The target is UPF0235 protein E2598_12195 from Sphingomonadales, or possibly one domain of it.

Target sequence: MTPTFWRTDGEDALLAIRLTPRSAKEQISGLWQDEKGAVWLQVQVRAVPEKGRANDALLRLLAKALHIPAKTMKLDSGDTSRLKRVRLIGKAQEVADLTKEWMKDDNGQAD

Starting antibody Fv, numbered sequentially along each chain: VH: QVQLQESGPGLVKPSQTLSLTCSFSGFSLSNILAGIGWIRQPSGKGLEWLAYINSTGDEDYNPSLKSRLTISKDTSKNQVSLKITSVTAADTAVYFCARSYLNALNYWGQGTLVTVSS VL: DIQMTQSTSSLSASVGDRVTITCRASQRIDTMLAWYQQKPGKAVKLLIYYTNLLRSGVPSRFSGSGSGTDYTLTISSLQQEDFATYFCQQLYSIPRTFGQGTKLEIK

Structure prediction before any mutation:
């Protein structure tokens, strides 16, 4: 069972993000499962959570990590919340292709 | 098929530098969610996390050992190296490399024994 | 450093038993915990990541739960091949510390 922090919405991808601002490092730091069973990608940024700075740092980090232009990204929800949904406009297929590569071989070391 | 193989000297004298190499296949370090970690297990003891490196060259070290550890990668060779300086008998262990995915270690090598002895 | 404590170092059980192995963190780790199985002569095997996400290919008799500082691995019906040492690992902070292990022995 491969964890899924993203879904499609038409031609877009929606990423479920749990953002931690004021961190010592900027990184994708893991997964988190909430009480309803939803899976979120944990992301740390150095920026403070004020004036959208943490949101901007998040989008820059995701753009670098995914090789997808930041201009195609917007927050669908969670502008002032650590639980955010980031929309990658028109990028559903690109995210699907990337996550297939990232998930390859979860079945390779059986036994 | 994901595979990882550790190689190292087997025997190292005290005060020398221990050099270990992890050779891997079946994946690349192009995925920012993935990386290579080093873990060791002294005989009859638990597991100790040592270091990690990801595709962008971000490095994390166990703080208790940080001054003695260096992790590096050679992406053209699909290799990650770990060096431990100034070794003592306390560094005798089986050393593992492992593929990290979202910080969990989803594929491990078989380990290589390193003995520090005069 | 976050210490991970597995209060039981050795546990005996029979085939078919329900077995629970516990792991306690010295501080809250936000469900960021993995479980591993180690058998002599075999590579260490990831079973569960982020508390309850079962790795592909791991039998459904394995499950995980927990929150805050207290986490468990459960084997619902113990099989002969489940004889092994089980480690938890916190994924919250550096260093990514392991519990000392729980050796599961078949009666």
């Amino acid at each position: 069972m491969t964890p899924t922090f993203w879904r499609t919405d038409g031609e877009d991808a929606l990423l479920a993000i749990r953002l931690t601002p004021r961190s010592a490092k900027e990184q994708i730091s893991g997964l988190w499962q909430d009480e309803k069973g939803a899976v979120w990608l944990q992301v740390q940024v150095r920026a403070v959570p004020e004036k959208g700075r943490a949101n901007d740092a998040l989008l820059r980090l995701l753009a670098k990590a995914l090789h997808i232009p930041a201009k195609t990204m917007k927050l669908d929800s969670g502008d002032t919340s650590r639980l955010k949904r980031v929309r990658l406009i028109g990028k559903a297929q690109e995210v699907a292709d990337l996550t297939k590569e990232w998930m390859k071989d979860d079945n390779g070391q059986a036994d | 098929q994901v595979q990882l193989q550790e190689s190292g000297p087997g025997l190292v004298k005290p005060s020398q530098t221990l050099s270990l190499t992890c050779s891997f296949s079946g994946f690349s370090l192009s995925n920012i969610l993935a990386g290579i970690g080093w873990i060791r297990q002294p005989s009859g003891k638990g597991l100790e996390w040592l270091a990690y490196i990801n595709s962008t060259g971000d490095e994390d070290y166990n703080p208790s050992l940080k001054s003695r550890l260096t992790i590096s990668k050679d992406t053209s060779k699909n290799q990650v190296s770990l060096k431990i300086t100034s070794v003592t008998a306390a560094d005798t262990a089986v050393y593992f490399c492992a593929r990290s995915y979202l910080n969990a270690l989803n594929y491990w090598g078989q380990g290589t024994l390193v003995t520090v002895s005069s | 450093d976050i210490q991970m404590t597995q209060s039981t170092s050795s546990l005996s059980a029979s085939v078919g038993d329900r077995v629970t192995i516990t792991c306690r963190a010295s501080q809250r780790i936000d469900t960021m915990l993995a479980w591993y199985q180690q058998k002599p002569g075999k590579a260490v095997k990831l079973l569960i990541y982020y508390t309850n996400l079962l790795r592909s290919g791991v039998p459904s008799r394995f499950s995980g739960s927990g929150s805050g500082t207290d986490y468990t691995l459960t084997i619902s019906s113990l099989q002969q091949e489940d004889f092994a040492t089980y480690f938890c690992q916190q994924l919250y902070s550096i260093p990514r510390t392991f519990g000392q292990g729980t050796k599961l022995e078949i009666k």

All structures and binding outcomes here are computed predictions, not measurements.

## Design 1: heavy Asn106→Asp

Heavy Asn106 sits in CDR-H3, with unknown contacts because the starting Fv cannot be placed reliably on the target. Adding Asn106→Asp should make binding about the same. The placement stays uncertain, so nothing shows what the added negative charge faces, and the start remains the baseline.

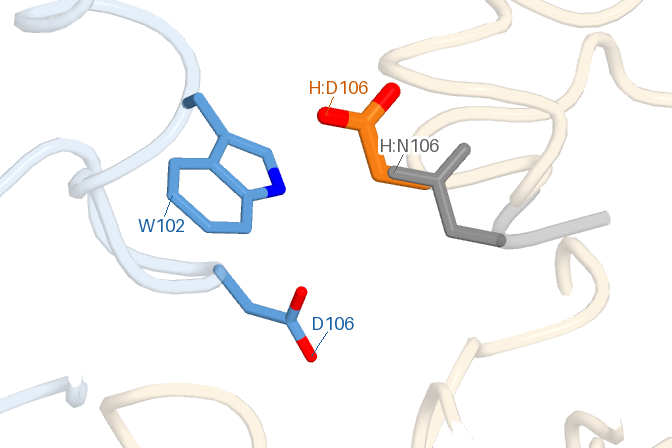
Heavy Asn106→Asp with target Trp102 and Asp106, showing the old side chain in gray, the new one in orange and target residues in blue. In every panel, a dashed line is a polar contact in that particular model; the text counts only contacts that most of the models share.

## Design 2: heavy Phe27→Met, light Asp30→Asn

These substitutions remove an aromatic ring from CDR-H1 and a charge from CDR-L1, neither with an assignable partner. On this prediction, the pair would make binding weaker. There is still no dependable complex to explain why, and both are dropped.

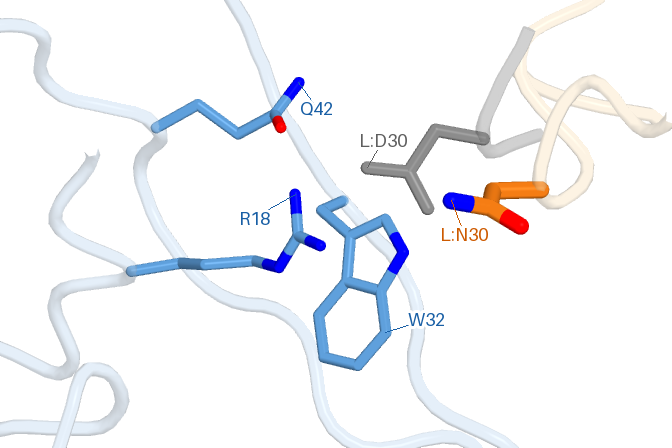
Light Asp30→Asn with target Arg18, Trp32 and Gln42.

## Design 3: heavy Thr56→Asp

Heavy Thr56, in CDR-H2, likewise has no contacts we can trust. Under Thr56→Asp, the predicted affinity moves upward, and this becomes the baseline. The Fv now takes a credible position on the target, yet the aspartate makes no consistent contact. The gain belongs to this substitution, but the contacts don't explain it.

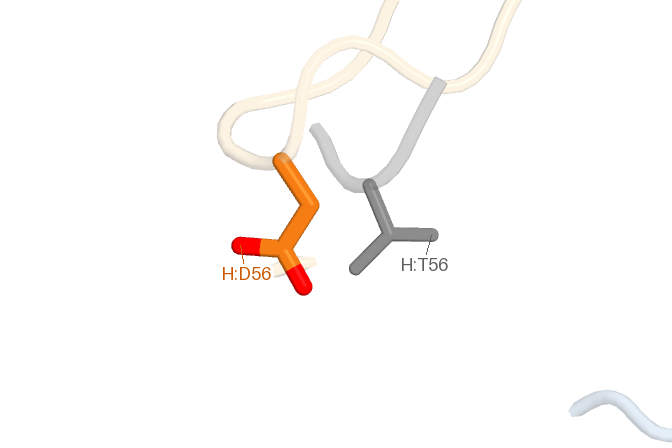
Heavy Thr56→Asp, with no target residue near enough to draw.

## Design 4: heavy Asn54→Asp, heavy Tyr101→Phe

Heavy Asn54 in CDR-H2 has no regular partner, while heavy Tyr101 in CDR-H3 rests against target Trp102. Adding both substitutions should leave binding much as it is, so the baseline stays. Heavy Asp54 finds no partner either, and heavy Phe101 meets target Trp102 and Met103. The ring probably matters more here than its hydroxyl.

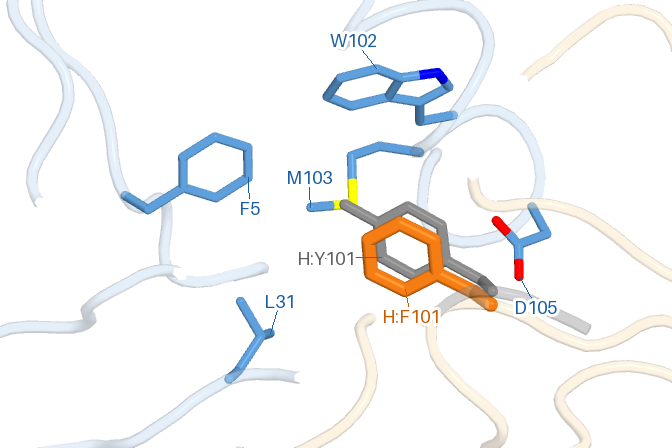
Heavy Tyr101→Phe with target Phe5, Leu31, Trp102, Met103 and Asp105.

## Design 5: heavy Leu102→Thr, light Ser56→Asn

Heavy Leu102 in CDR-H3 lies across target Gly30 and Leu31, and light Ser56 in CDR-L2 sits against target Asp106. On this prediction, the pair would make binding much weaker, and neither is kept.

The Fv loses its well-defined placement, leaving no new contacts to read. Threonine is shorter and more polar than leucine, so it may cover that hydrophobic patch poorly, although the light-chain substitution could also contribute.

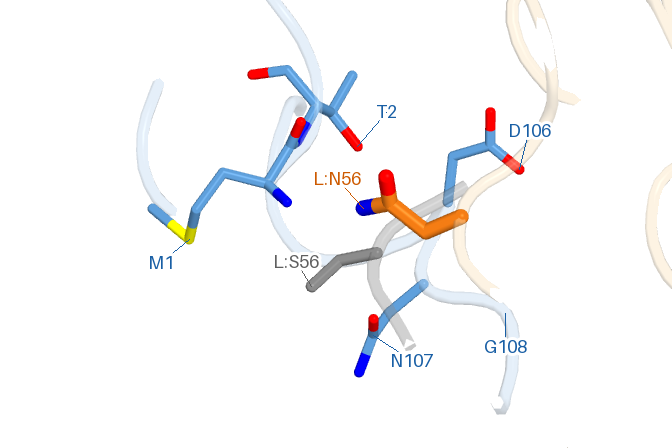
Light Ser56→Asn with target Met1, Thr2, Asp106, Asn107 and Gly108.

## Design 6: light Leu54→Tyr

Light Leu54 is in CDR-L2 and makes no lasting contact with the target. Under Leu54→Tyr, the modelled affinity hardly moves, and the baseline holds. The tyrosine only grazes target Met1, while light Tyr49 loses its contact with target Leu31. The larger ring seems to have little to grip.

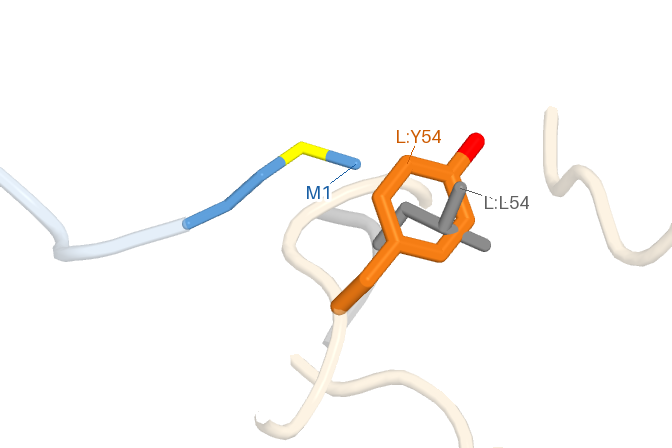
Light Leu54→Tyr with target Met1.

## Design 7: heavy Ala34→Thr, light Met32→Ser

Heavy Ala34 in CDR-H1 has no stable contact, and light Met32 in CDR-L1 leans on target Ser29. Adding these substitutions should make binding tighter, and both enter the baseline.

Heavy Thr34 reaches target Trp102, while light Ser32 just brushes target Leu31 and Gln42. Elsewhere, heavy Arg99 gains a hydrogen bond to the backbone of target Trp102, and both it and heavy Val2 settle against target Lys104. More bulk on one side and less on the other may seat the heavy chain better, but the two effects can't be separated.

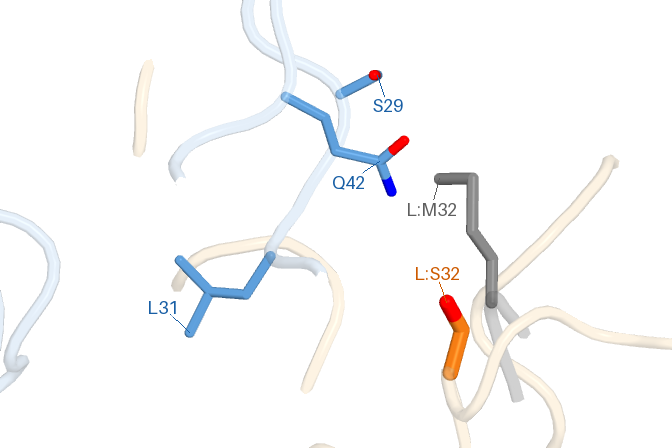
Light Met32→Ser with target Ser29, Leu31 and Gln42.

## Design 8: heavy Ser28→Thr

Heavy Ser28 in CDR-H1 makes glancing contact with target Glu101. On this prediction, Ser28→Thr would make no real difference to binding, so serine stays. Threonine touches the same glutamate just as lightly, suggesting that the extra methyl group has nothing to fill.

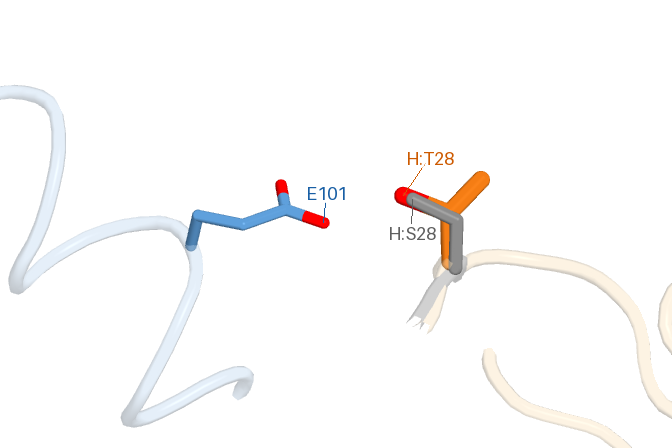
Heavy Ser28→Thr with target Glu101.

## Design 9: light Asn52→Tyr, light Leu54→Val

Both positions are in CDR-L2, where light Asn52 hydrogen-bonds to target Gln33 and light Leu54 has no consistent partner. Under the pair, the computed affinity moves upward, and both are carried forward.

Light Tyr52 packs against target Gln33 in place of the hydrogen bond, and light Val54 skims target Thr2. The gain comes even though light Arg55 loses its salt bridge to target Asp105. The broad tyrosine ring is a plausible cause, though it isn't tested alone.

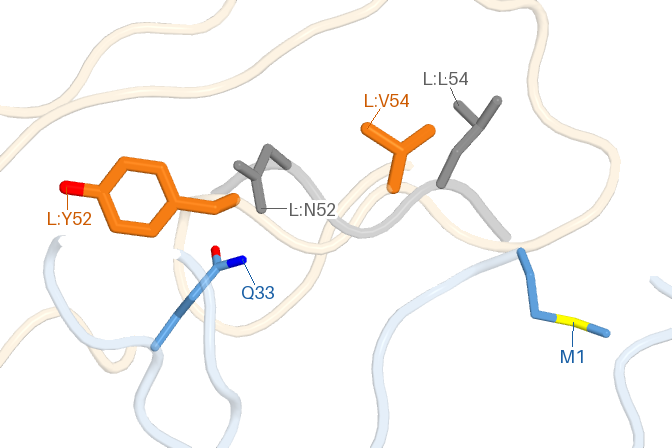
Light Asn52→Tyr and Leu54→Val with target Met1 and Gln33.

## Design 10: light Arg55→Ser, light Ser56→Arg

This swaps two CDR-L2 neighbours: light Arg55, currently without a firm contact, and light Ser56, which rests on target Asp105. Adding the swap should leave binding about the same, and it isn't adopted. Light Arg56 keeps that contact and hydrogen-bonds to the aspartate's backbone, while light Ser55 stays unengaged. A bond to a target loop may barely repay the cost of ordering a long side chain.

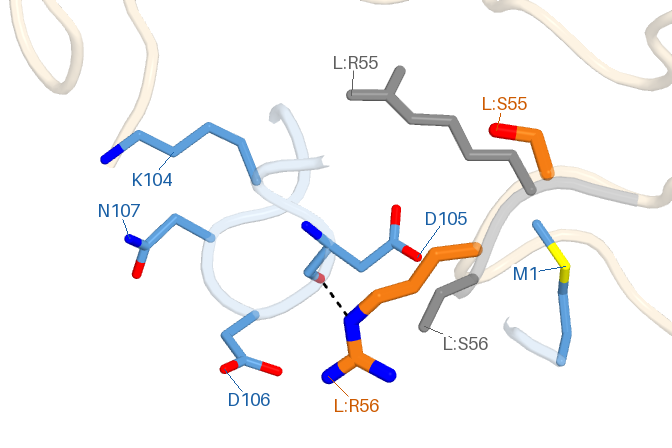
Light Arg55→Ser and Ser56→Arg with target Met1, Lys104, Asp105, Asp106 and Asn107.

## Design 11: heavy Leu33→Val, light Val54→Leu

Heavy Leu33 in CDR-H1 packs against target Ile28 and Trp102. Light Val54, which returns to its starting leucine, only skims target Thr2. On this prediction, the pair would make binding stronger, giving a new baseline.

Heavy Val33 keeps both hydrophobic partners, and light Leu54 has no persistent contact. Meanwhile, heavy Asp56 gains a salt bridge to target Lys64. The shorter valine might let the neighbouring CDR-H2 approach that lysine, but a role for the light-chain substitution can't be excluded.

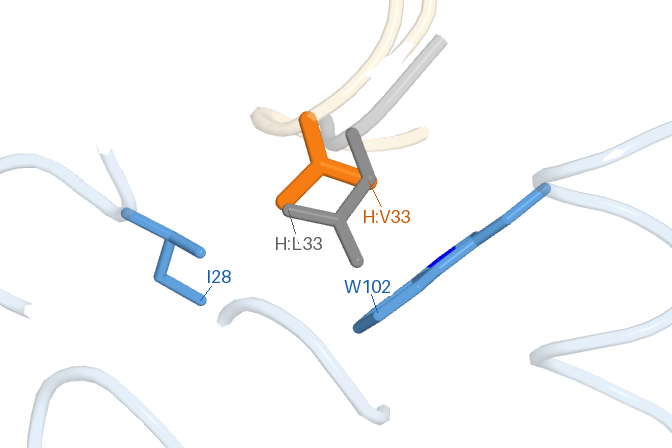
Heavy Leu33→Val with target Ile28 and Trp102.

## Design 12: heavy Asp56→Ser, light Leu53→Val

Heavy Asp56 holds that salt bridge to target Lys64, and light Leu53 in CDR-L2 nestles among target Pro3, Leu31 and Val39. Under these substitutions, the expected affinity moves downward, and the baseline is unchanged.

Heavy Ser56 scarcely reaches the lysine, and light Val53 keeps only a faint contact with target Leu31. Lost charge pairing, lost hydrophobic packing or both could be responsible. New contacts from heavy Val2 to target Asn107 and heavy Leu102 to target Leu41 apparently don't compensate.

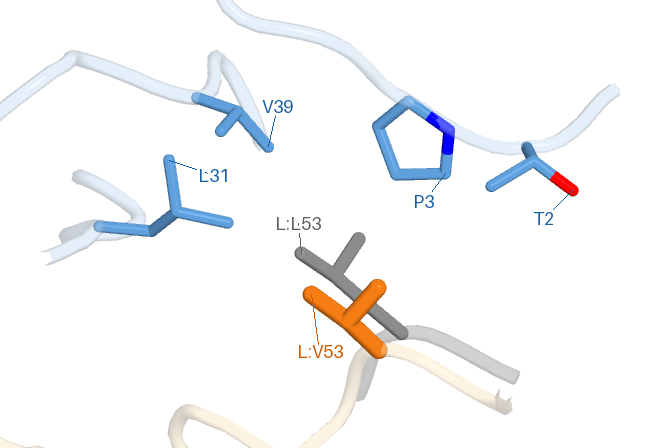
Light Leu53→Val with target Thr2, Pro3, Leu31 and Val39.

## Design 13: light Tyr52→Asn, light Leu53→Phe

Light Tyr52 lies against target Gln33, while light Leu53 covers target Pro3, Leu31 and Val39. Adding this pair should make binding weaker, so it is set aside.

Light Asn52 only brushes target Gln33, without its earlier hydrogen bond. Light Phe53 contacts target Leu31, Trp32, Gln33 and Val39 but not Pro3, and heavy Val2 comes off target Lys104. The phenyl ring may fit less well despite its wider reach, or the missing tyrosine may account for the loss.

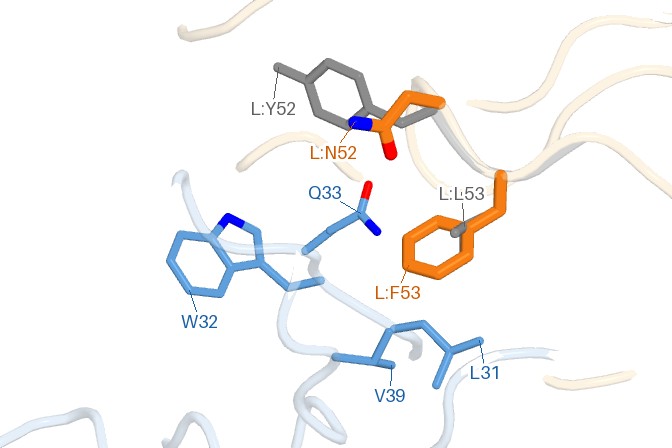
Light Tyr52→Asn and Leu53→Phe with target Leu31, Trp32, Gln33 and Val39, the old binder overlaid on the new pose.

## Design 14: heavy Arg99→Trp, heavy Tyr107→Phe

Both CDR-H3 residues pack against target Lys104 and hydrogen-bond to the target backbone, heavy Arg99 at Glu101 and Trp102, and heavy Tyr107 at Lys104. On this prediction, the substitutions would make binding weaker, and neither is retained.

Heavy Trp99 rests on target Trp102 and Lys104, and heavy Phe107 on target Lys104, Asp105, Asp106 and Gln109, but those backbone bonds are gone. Heavy Asn31 does gain a hydrogen bond to target Trp102. Even so, aromatic packing seems a poor exchange for hydrogen bonding along this largely polar stretch.

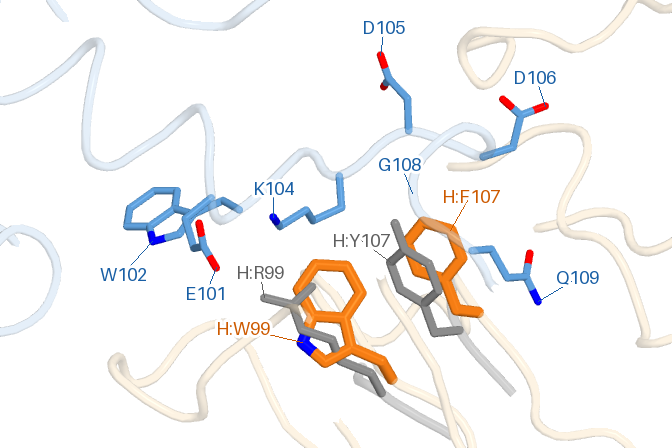
Heavy Arg99→Trp and Tyr107→Phe with target residues including Glu101, Trp102, Lys104 and Asp105.

## Design 15: heavy Tyr107→Arg, light Tyr49→Trp

Heavy Tyr107 holds target Lys104 through packing and a backbone hydrogen bond, and light Tyr49, a framework residue, touches target Leu31. Under this pair, the predicted affinity stays about level, so the baseline stands.

Heavy Arg107 forms a salt bridge with target Asp105, and light Trp49 stays on target Leu31. Heavy Leu102 picks up target Leu41, heavy Thr34 loses target Trp102, and light Ser56 slides from target Asp105 to Asp106. The gains and losses may simply cancel, with one polar anchor replacing another.

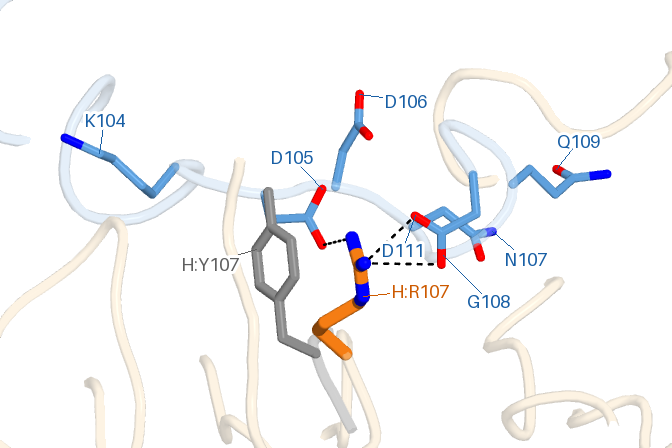
Heavy Tyr107→Arg with target residues including Lys104, Asp105, Asp106 and Asp111.

## Design 16: heavy Tyr101→Trp, heavy Asn106→Leu

In CDR-H3, heavy Tyr101 lies on target Trp102 and Met103, and heavy Asn106 hydrogen-bonds to that methionine's backbone. Adding both substitutions should make binding weaker, and they are discarded.

Heavy Trp101 keeps its partners and adds target Leu31. Heavy Leu106 touches target Met103, but its side chain cannot hydrogen-bond. Nearby, heavy Arg99 takes over the bond to the target Lys104 backbone from heavy Tyr107, which turns to target Asp105 as light Ser56 leaves it. The lost asparagine bond or crowding by tryptophan could each explain the result.

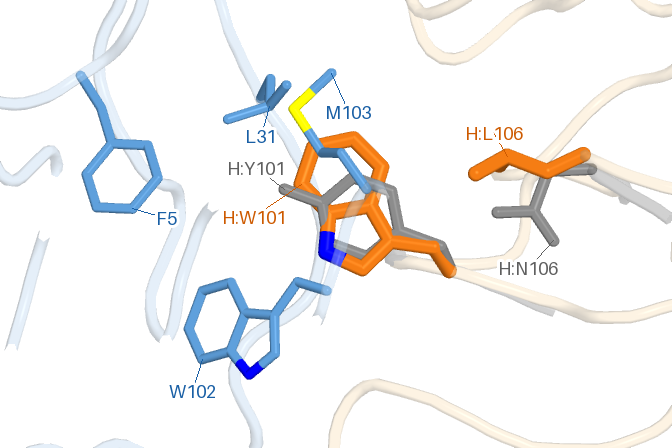
Heavy Tyr101→Trp and Asn106→Leu with target Phe5, Leu31, Trp102 and Met103.

## Design 17: heavy Ile32→Tyr, heavy Leu102→Tyr

Heavy Ile32 in CDR-H1 sits against Lys64 and Ala65 on a target helix, and heavy Leu102 against Ile28, Gly30 and Leu31 on a target strand. On this prediction, the two tyrosines would make binding far weaker, so the baseline is kept.

The Fv shifts on the target. Heavy Tyr32 meets target Ile28, Ala65 and Trp102, while heavy Tyr102 meets target Gly30, Leu31, Leu41 and Trp102, bonding to the tryptophan's backbone. Heavy Tyr101 gains backbone bonds too, but heavy Val2 and Gly26 lose target Lys104, and heavy Val33 loses target Ile28. One or both rings are probably too bulky for the earlier fit.

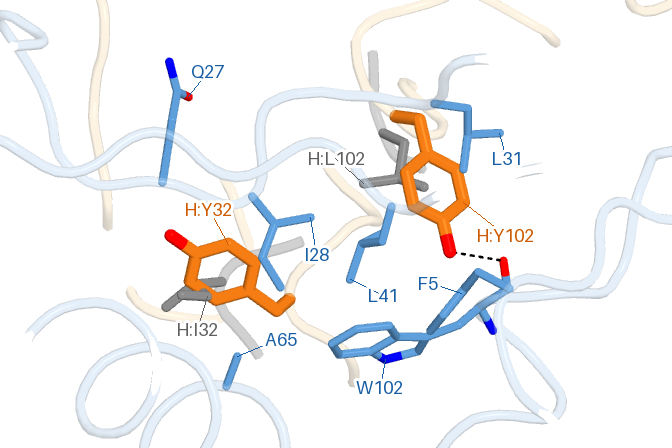
Heavy Ile32→Tyr and Leu102→Tyr with target residues including Ile28, Leu31, Leu41, Ala65 and Trp102.

## Design 18: heavy Thr34→Val

Heavy Thr34 in CDR-H1 packs against target Trp102. Under Thr34→Val, the modelled affinity is essentially unmoved, and threonine stays. Valine touches the tryptophan only lightly, while heavy Asn31 gains a hydrogen bond to it. Since valine has a similar shape, the threonine hydroxyl appears dispensable.

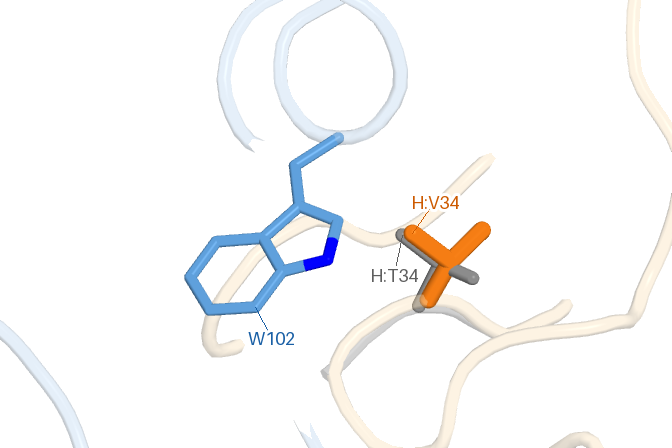
Heavy Thr34→Val with target Trp102.

## What this target wants

The best overall is design 11, predicted to bind far better than the start and with a confidently modelled interface. It carries heavy Leu33→Val, Ala34→Thr and Thr56→Asp, plus light Met32→Ser and Asn52→Tyr.

Its sequence: VH: QVQLQESGPGLVKPSQTLSLTCSFSGFSLSNIVTGIGWIRQPSGKGLEWLAYINSDGDEDYNPSLKSRLTISKDTSKNQVSLKITSVTAADTAVYFCARSYLNALNYWGQGTLVTVSS VL: DIQMTQSTSSLSASVGDRVTITCRASQRIDTSLAWYQQKPGKAVKLLIYYTYLLRSGVPSRFSGSGSGTDYTLTISSLQQEDFATYFCQQLYSIPRTFGQGTKLEIK

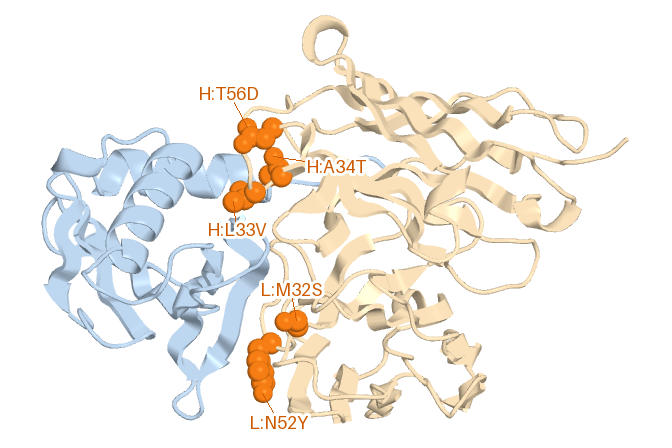
The whole complex, with the target in pale blue, the binder in pale orange and side chains that differ from the start as orange spheres.

The predictions favor a hydrophobic centre over target Ile28, Leu31 and Trp102. On the heavy chain, that means compact Val33, threonine or valine at 34, tyrosine or phenylalanine at 101, and Leu102, with Ile32 on the nearby target helix. Light Tyr49, Tyr50 and Leu53 surround target Leu31, and light Tyr52 covers target Gln33.

Around that centre, they favor polar side chains that bond to the target backbone: heavy Arg99, Asn106 and Tyr107 along target Glu101 to Lys104, and heavy Asn103 at target Ser29. The best design also pairs heavy Asp56 with target Lys64, heavy Asp60 with target Lys25, light Asp30 with target Arg18 and, once again, light Arg55 with target Asp105.

They disfavor trading those hydrogen bonds or the heavy Asp56 charge away, shortening heavy Leu102 or light Leu53, and putting aromatic rings at those two positions or at heavy 32. Each warning comes from paired substitutions, so individual blame is uncertain. Overall, the predictions favor side chains that fit the hydrophobic patch and preserve its polar anchors over larger ones that merely touch more of the target.